# Binder mutations against 8-oxo-dGTP diphosphatase from Lentisphaerota

Target: MALPLLVCAGVVCRGGRYLLATRPPGSRLAGRWEFPGGKVVDGESLVDCIRRELCEELGLSVGAVAPLDVVEFPEAEPPLRLHFLTCALEATAEPVAHEGQRVGWFTLTELQSLDLLPADRLFVERLVGRHPQP

Starting minibinder: MSEEEKKVEEEFEQFEEVAKHFGMKVLMFKLKNSKGEIEAYFVVLPPEKVEGYKELYKNDPELAKQFIKALLNQ

Structure prediction before any mutation:
């Protein structure tokens, strides 16, 4: 069996809204929404990965990072393992799209109807399923 | 409150918001790094694991730090 490709994904929440971005123009699945992140490079920690990716894609300087969830997505080619990491930002930080992607802040309810990539959908379903309902 | 303390408090609040949505708790620990400096580390845990992790941190803070680093592939 081929080893899964490791991917980091950043989970940023501000005022009840989560930061997402579309895949950039010209990429596979362009225009679909994902939690921003990317492939883990050999020798790179998950923290280094997510800090690098959020800076490169959105111009964000990530503060503290904590692991949140791991999603296995074996249907992908290659199979993927996504590490969702909760990331802190300075209160004044504003994302700037560096690759032509769209950027948005979405509530949990809005995420449920958003056109997400499949692995990000699985993560959102876990997030919603764990949230206590009134 | 110092600027660093405000930053750590803001980071904790951000993590608490996510943790609540995920049915989890956030713990914060101050641990010495390899240069002897104090750093804040955050752990997001299921509620049933909170007391066990607090006991680990109290009894063996270096092992608690290594556990956090392992979760982050460090």
């Amino acid at each position: 069996m081929a080893l899964p490709l490791l991917v980091c994904a950043g989970v940023v929440c501000r005022g009840g809204r989560y930061l997402l971005a579309t895949r950039p123009p010209g990429s596979r699945l362009a225009g679909r929404w994902e939690f921003p992140g990317g492939k883990v490079v050999d020798g790179e920690s998950l923290v280094d990965c997510i800090r690098r990716e959020l800076c490169e894609e959105l111009g964000l300087s990530v503060g503290a990072v904590a692991p949140l969830d791991v999603v296995e997505f074996p249907e992908a080619e290659p199979p993927l393992r996504l590490h969702f990491l909760t990331c802190a930002l300075e209160a004044t930080a504003e994302p700037v799209a560096h690759e032509g992607q769209r950027v948005g802040w979405f509530t949990l309810t809005e995420l449920q109807s958003l056109d997400l990539l499949p692995a990000d959908r699985l993560f959102v379903e876990r997030l919603v399923g764990r949230h206590p309902q009134p | 409150m110092s600027e660093e303390e405000k930053k750590v408090e803001e980071e904790f609040e951000q993590f608490e918001e996510v943790a609540k949505h995920f049915g989890m708790k956030v713990l914060m620990f101050k641990l010495k790094n390899s240069k002897g400096e104090i750093e804040a580390y955050f752990v997001v845990l299921p509620p049933e694991k909170v007391e066990g992790y607090k006991e680990l941190y109290k009894n063996d803070p270096e092992l608690a730090k290594q556990f956090i680093k392992a979760l982050l592939n460090q």

All structures and binding changes here were computed by a model that predicts and rates each interface; none was measured.

## Variant 1

With F15L, M24K and L71R, predicted affinity rose, making this the running best. The smaller L15 kept the phenylalanine's contacts with target A64, T86, C87 and A88, giving up V65 and A66. K24 hydrogen-bonded to the backbone of target L68, which methionine had only grazed, while R71 largely let go of target P67. The new bond plausibly contributed, but no mutation was isolated.

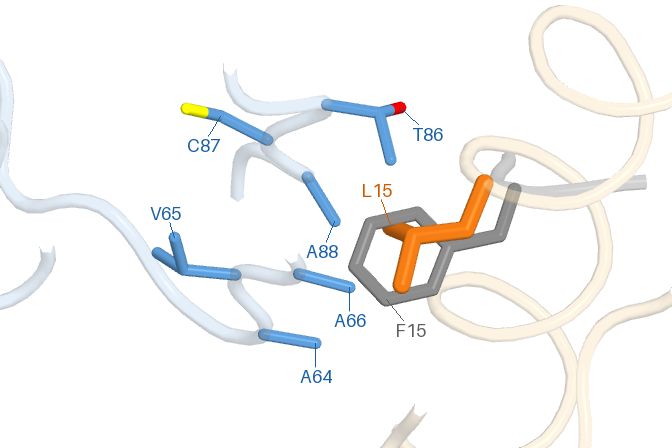
F15L beside target A64–A66 and T86–A88, with the old side chain gray, the new one orange and target residues blue. The close-ups each come from a single predicted structure, whose polar contacts are dashed; only those that persist from model to model count as bonds in the text.

## Variant 2

E10K, L15E and R71Y sent computed binding sharply down, and the complex could not be modelled reliably. Binder positions 10 and 71 had offered little contact, so the likeliest cost was burying a charge where L15 had covered target A64 and A88.

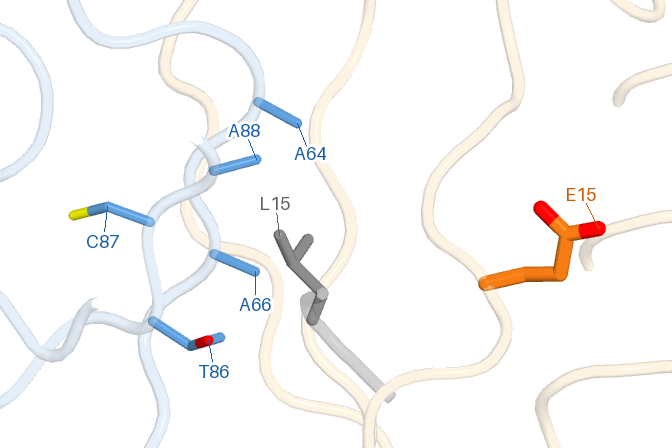
L15E, overlaid on the earlier pose, near target A64, A66 and T86–A88.

## Variant 3

K7N, E11L, F22Y and F42Y together ranked worse. N7 reduced a salt bridge with target E90 to a hydrogen bond, and L11 lost glutamate's bond to the target's A64 backbone. Those losses may have outweighed Y22's new hydrogen bond to target D69. Y42 simply kept its contact with target A64.

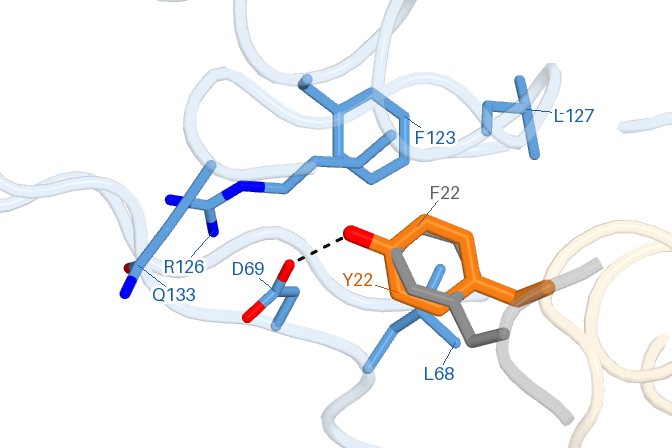
F22Y among target L68, D69, F123, R126, L127 and Q133.

## Variant 4

H21P, K30R, Q66K and L72Q were expected to enhance affinity and were carried forward. Q72 still lay against target V47 and regained the starting design's backbone-to-backbone bond with L46, while binder E17 recovered its contacts with target C13 and G16. P21 touched target L127 as histidine had, and positions 30 and 66 made no lasting contact. The recovered contacts may explain the gain, though which mutation brought them back was unclear.

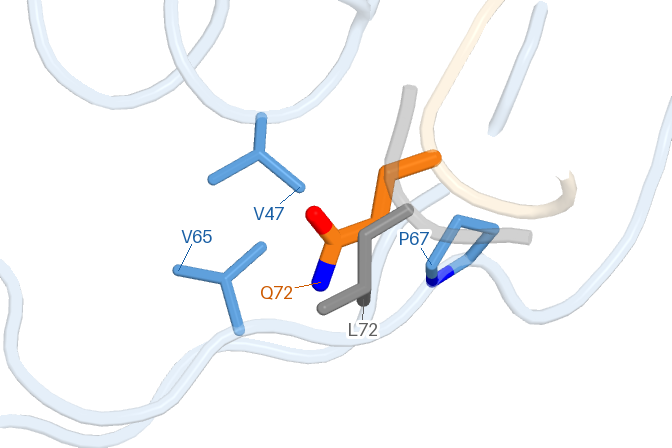
L72Q beside target V47, V65 and P67.

## Variant 5

Predicted affinity fell steeply with Q14N, L15I, V18I and F42L. N14 and I18 both reached target C13, and L42 stayed on target A64. However, I15 lost A64, perhaps because isoleucine branches closer to the backbone than leucine. The binder's K7 salt bridge and Q72 backbone bond also disappeared.

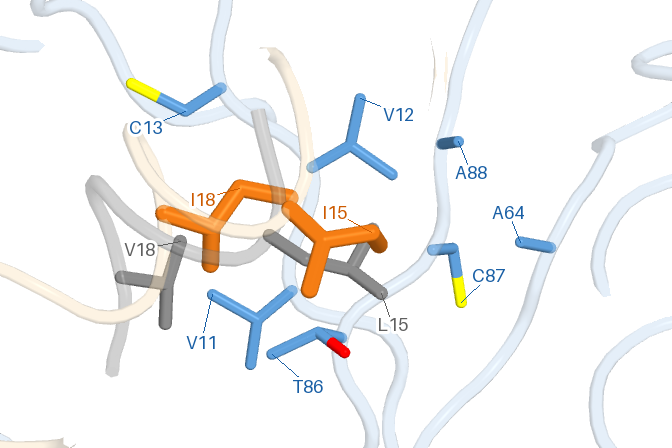
V18I and L15I near target V11–C13, A64 and T86–A88.

## Variant 6

Q14G, L15I and R71K ranked far worse, with no dependable binding mode. Glycine removed a side chain that had rested on target A88 and bonded to the L89 backbone, and it probably loosened the binder's first helix too.

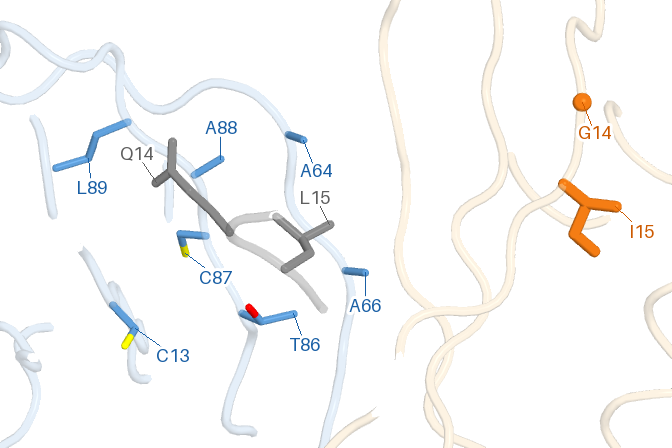
L15I and Q14G, overlaid on the earlier pose, near target C13, A64, A66 and T86–L89.

## Variant 7

Combining E11Q, L15M and F42L was expected to hurt considerably. Q11 preserved the bond to the target's A64 backbone, and L42 still touched that residue. M15, though, lay along target A64–A66 and abandoned T86–A88, suggesting that leucine's value was in bridging both strands. Binder Q72 also lost its backbone bond.

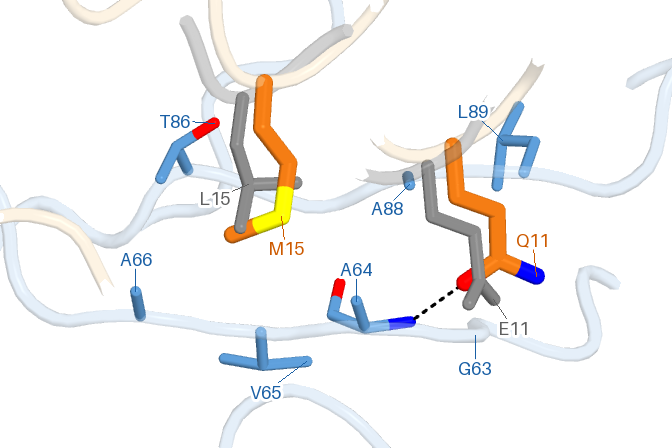
L15M and E11Q beside target G63–A66, T86, A88 and L89.

## Variant 8

For L15I, E17I, F22Y and R71Y, computed binding dropped a long way, leaving the binder's placement uncertain. Isoleucine could not supply E17's side-chain bond to the target's G16 backbone, and L15I may again have weakened the central packing.

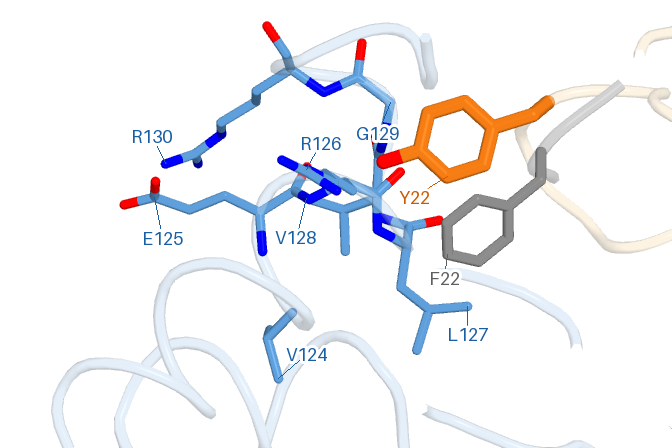
F22Y, overlaid on the earlier pose, near target V124–R130.

## Variant 9

F22M, E62K and A64L raised predicted affinity and gave the new running best. M22 kept the ring's contacts with target L68, D69, F123 and L127, trading R126 for Q133. A flexible, nonpolar chain may suit this largely hydrophobic patch. Binder positions 62 and 64 had no persistent target contact before or after, although indirect effects remained possible.

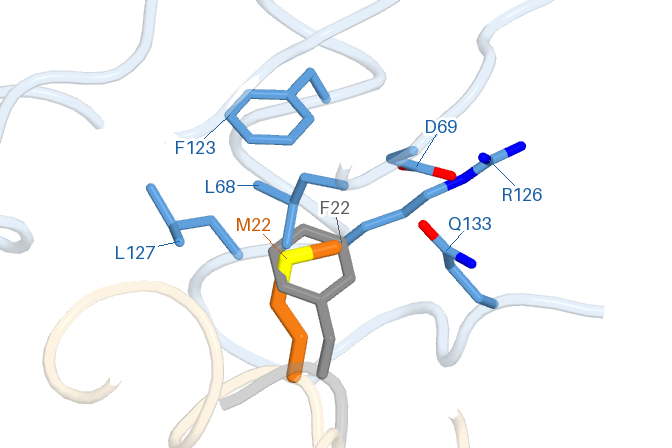
F22M among target L68, D69, F123, R126, L127 and Q133.

## Variant 10

L15Q, K24Y and F42W were expected to reduce affinity greatly. The binder shifted, and Q15 exchanged leucine's packing for hydrogen bonds to target A64 and T86. Y24 gave up the L68 backbone bond but bonded to target D69 and R130, while W42 added target A66. These gains apparently could not offset the lost packing and the broken bonds from binder E11 and Q14 to the target's backbone.

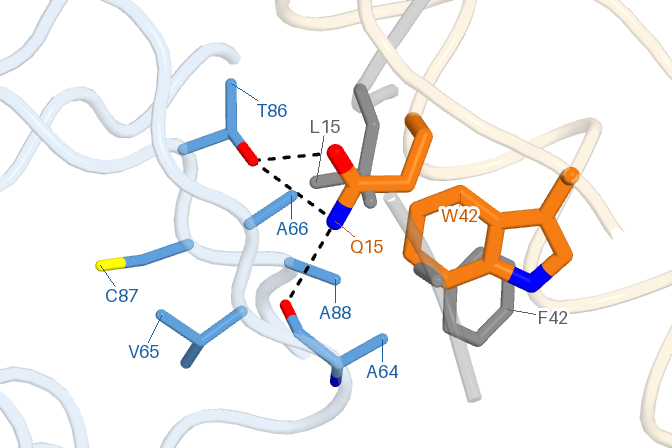
L15Q and F42W beside target A64–A66 and T86–A88.

## Variant 11

The variant with E17R, M22F and V44F ranked much worse and yielded no trustworthy complex. Phenylalanine had been accommodated at binder position 22 before, so suspicion fell on the charge reversal at 17 or on crowding at 44, where valine had only brushed target A66–L68 and T86.

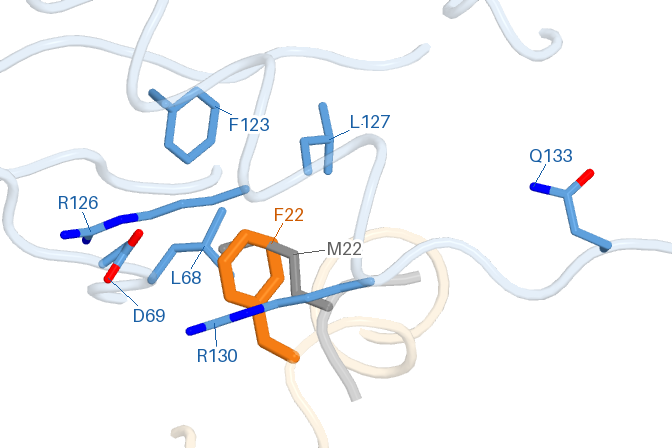
M22F among target L68, D69, F123, R126, L127, R130 and Q133.

## Variant 12

L15T, A19R and Q74M brought a large fall in predicted affinity, without a reliable structure. Threonine offered less nonpolar surface at the centre, and arginine put a bulky charge near target L68. Methionine replaced a glutamine that had touched target L6 and V40 and bonded to the E44 backbone. Any of these could have mattered.

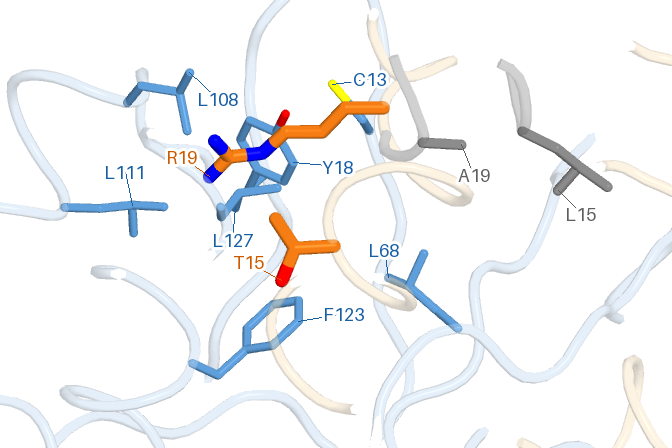
L15T and A19R, overlaid on the earlier pose, with target C13, Y18, L68, L108, L111, F123 and L127.

## Variant 13

Computed binding went far down with E11H, K24M and Q72L. L72 reproduced glutamine's contacts, including the backbone bond to target L46. By contrast, H11 lost the bond to target A64, M24 lost the one to L68, and binder M22 slipped off target D69 and F123. This suggested that polar side chains reaching the target's backbone helped hold the helix in place.

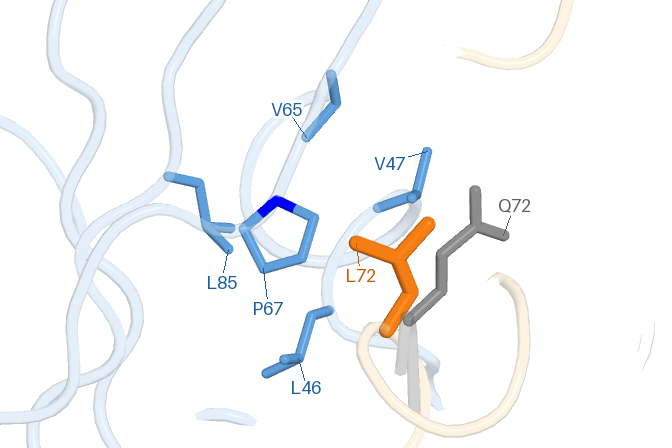
Q72L beside target L46, V47, V65, P67 and L85.

## Variant 14

E17S, M22S and Q74L were expected to hurt badly, and the model could not place the binder with confidence. Serine was probably too short to reach target G16 from position 17 or to cover F123 and L127 from 22. Leucine lacked Q74's hydrogen-bonding amide.

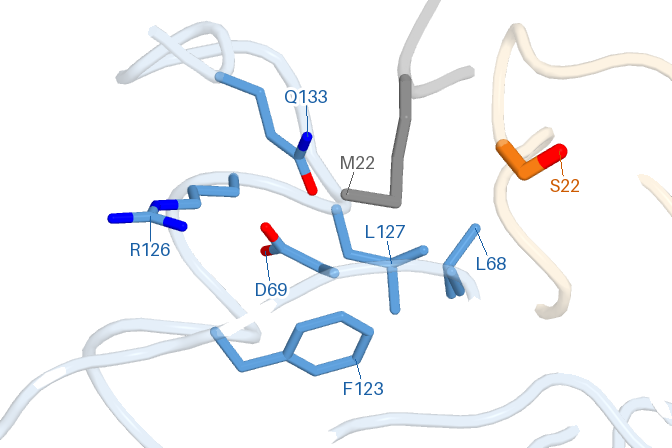
M22S, overlaid on the earlier pose, near target L68, D69, F123, R126, L127 and Q133.

## Variant 15

With E11P, L15M and V43L, the design ranked far worse and its docking was uncertain. Proline removed the side chain that had bonded to target A64 and may have distorted the helix just before position 15. Binder V43 had made only glancing contact.

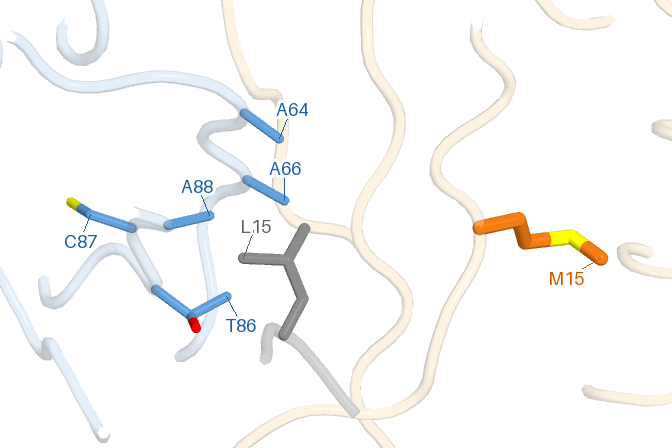
L15M, overlaid on the earlier pose, near target A64, A66 and T86–A88.

## Variant 16

Predicted affinity dropped heavily for E17T, V18A and K24I, and no convincing complex emerged. Alanine would leave a gap where V18 had met target V11, L68 and T86. The other mutations replaced long side chains that had bonded to the target's backbone at G16 and L68.

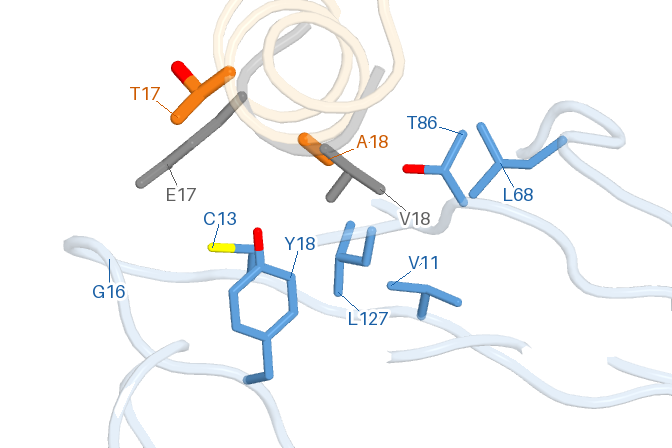
V18A and E17T, overlaid on the earlier pose, near target V11, C13, G16, Y18, L68, T86 and L127.

## Variant 17

E17R, F42Y and V44F were expected to reduce affinity severely, leaving the binding mode unresolved. Y42 had retained its target contact in variant 3, whereas E17R and V44F had also appeared in variant 11. That implicated the shared pair without separating them.

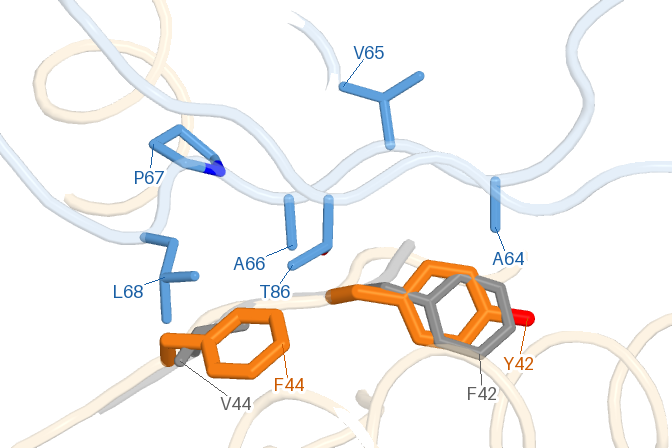
V44F and F42Y beside target A64–L68 and T86.

## What the target wants

Variant 9 was the overall best, accumulating the mutations of variants 1, 4 and 9. It ranked far better than the start, with a confidently predicted interface.

Final sequence: MSEEEKKVEEEFEQLEEVAKPMGKKVLMFRLKNSKGEIEAYFVVLPPEKVEGYKELYKNDPKLLKKFIKARQNQ

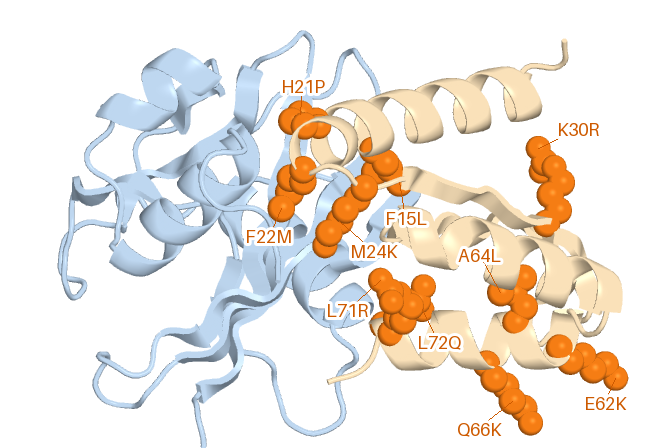
The final complex, with the target pale blue, the binder pale orange and side chains differing from the start as orange spheres.

The predictions favored a nonpolar helix face on the binder: leucine at 15 spanning target A64 and T86–A88, valine at 18 against V11, L68 and T86, and methionine at 22 on L68, F123 and L127. Binder F42 added cover over target A64.

Around this core, they favored long polar side chains bonding to the target's backbone: E11 to A64, Q14 to L89, E17 to G16, K24 to L68 and Q74 to E44. Binder K7 paired with target E90, and position 72 contributed a backbone bond to L46 and packing on V47 and P67, with either glutamine or leucine.

The predictions argued against replacing binder L15 with polar residues, isoleucine or methionine, shrinking positions 18 or 22, stripping the polar contacts, and pairing arginine at 17 with phenylalanine at 44. Because every variant combined mutations, each individual preference remains an inference.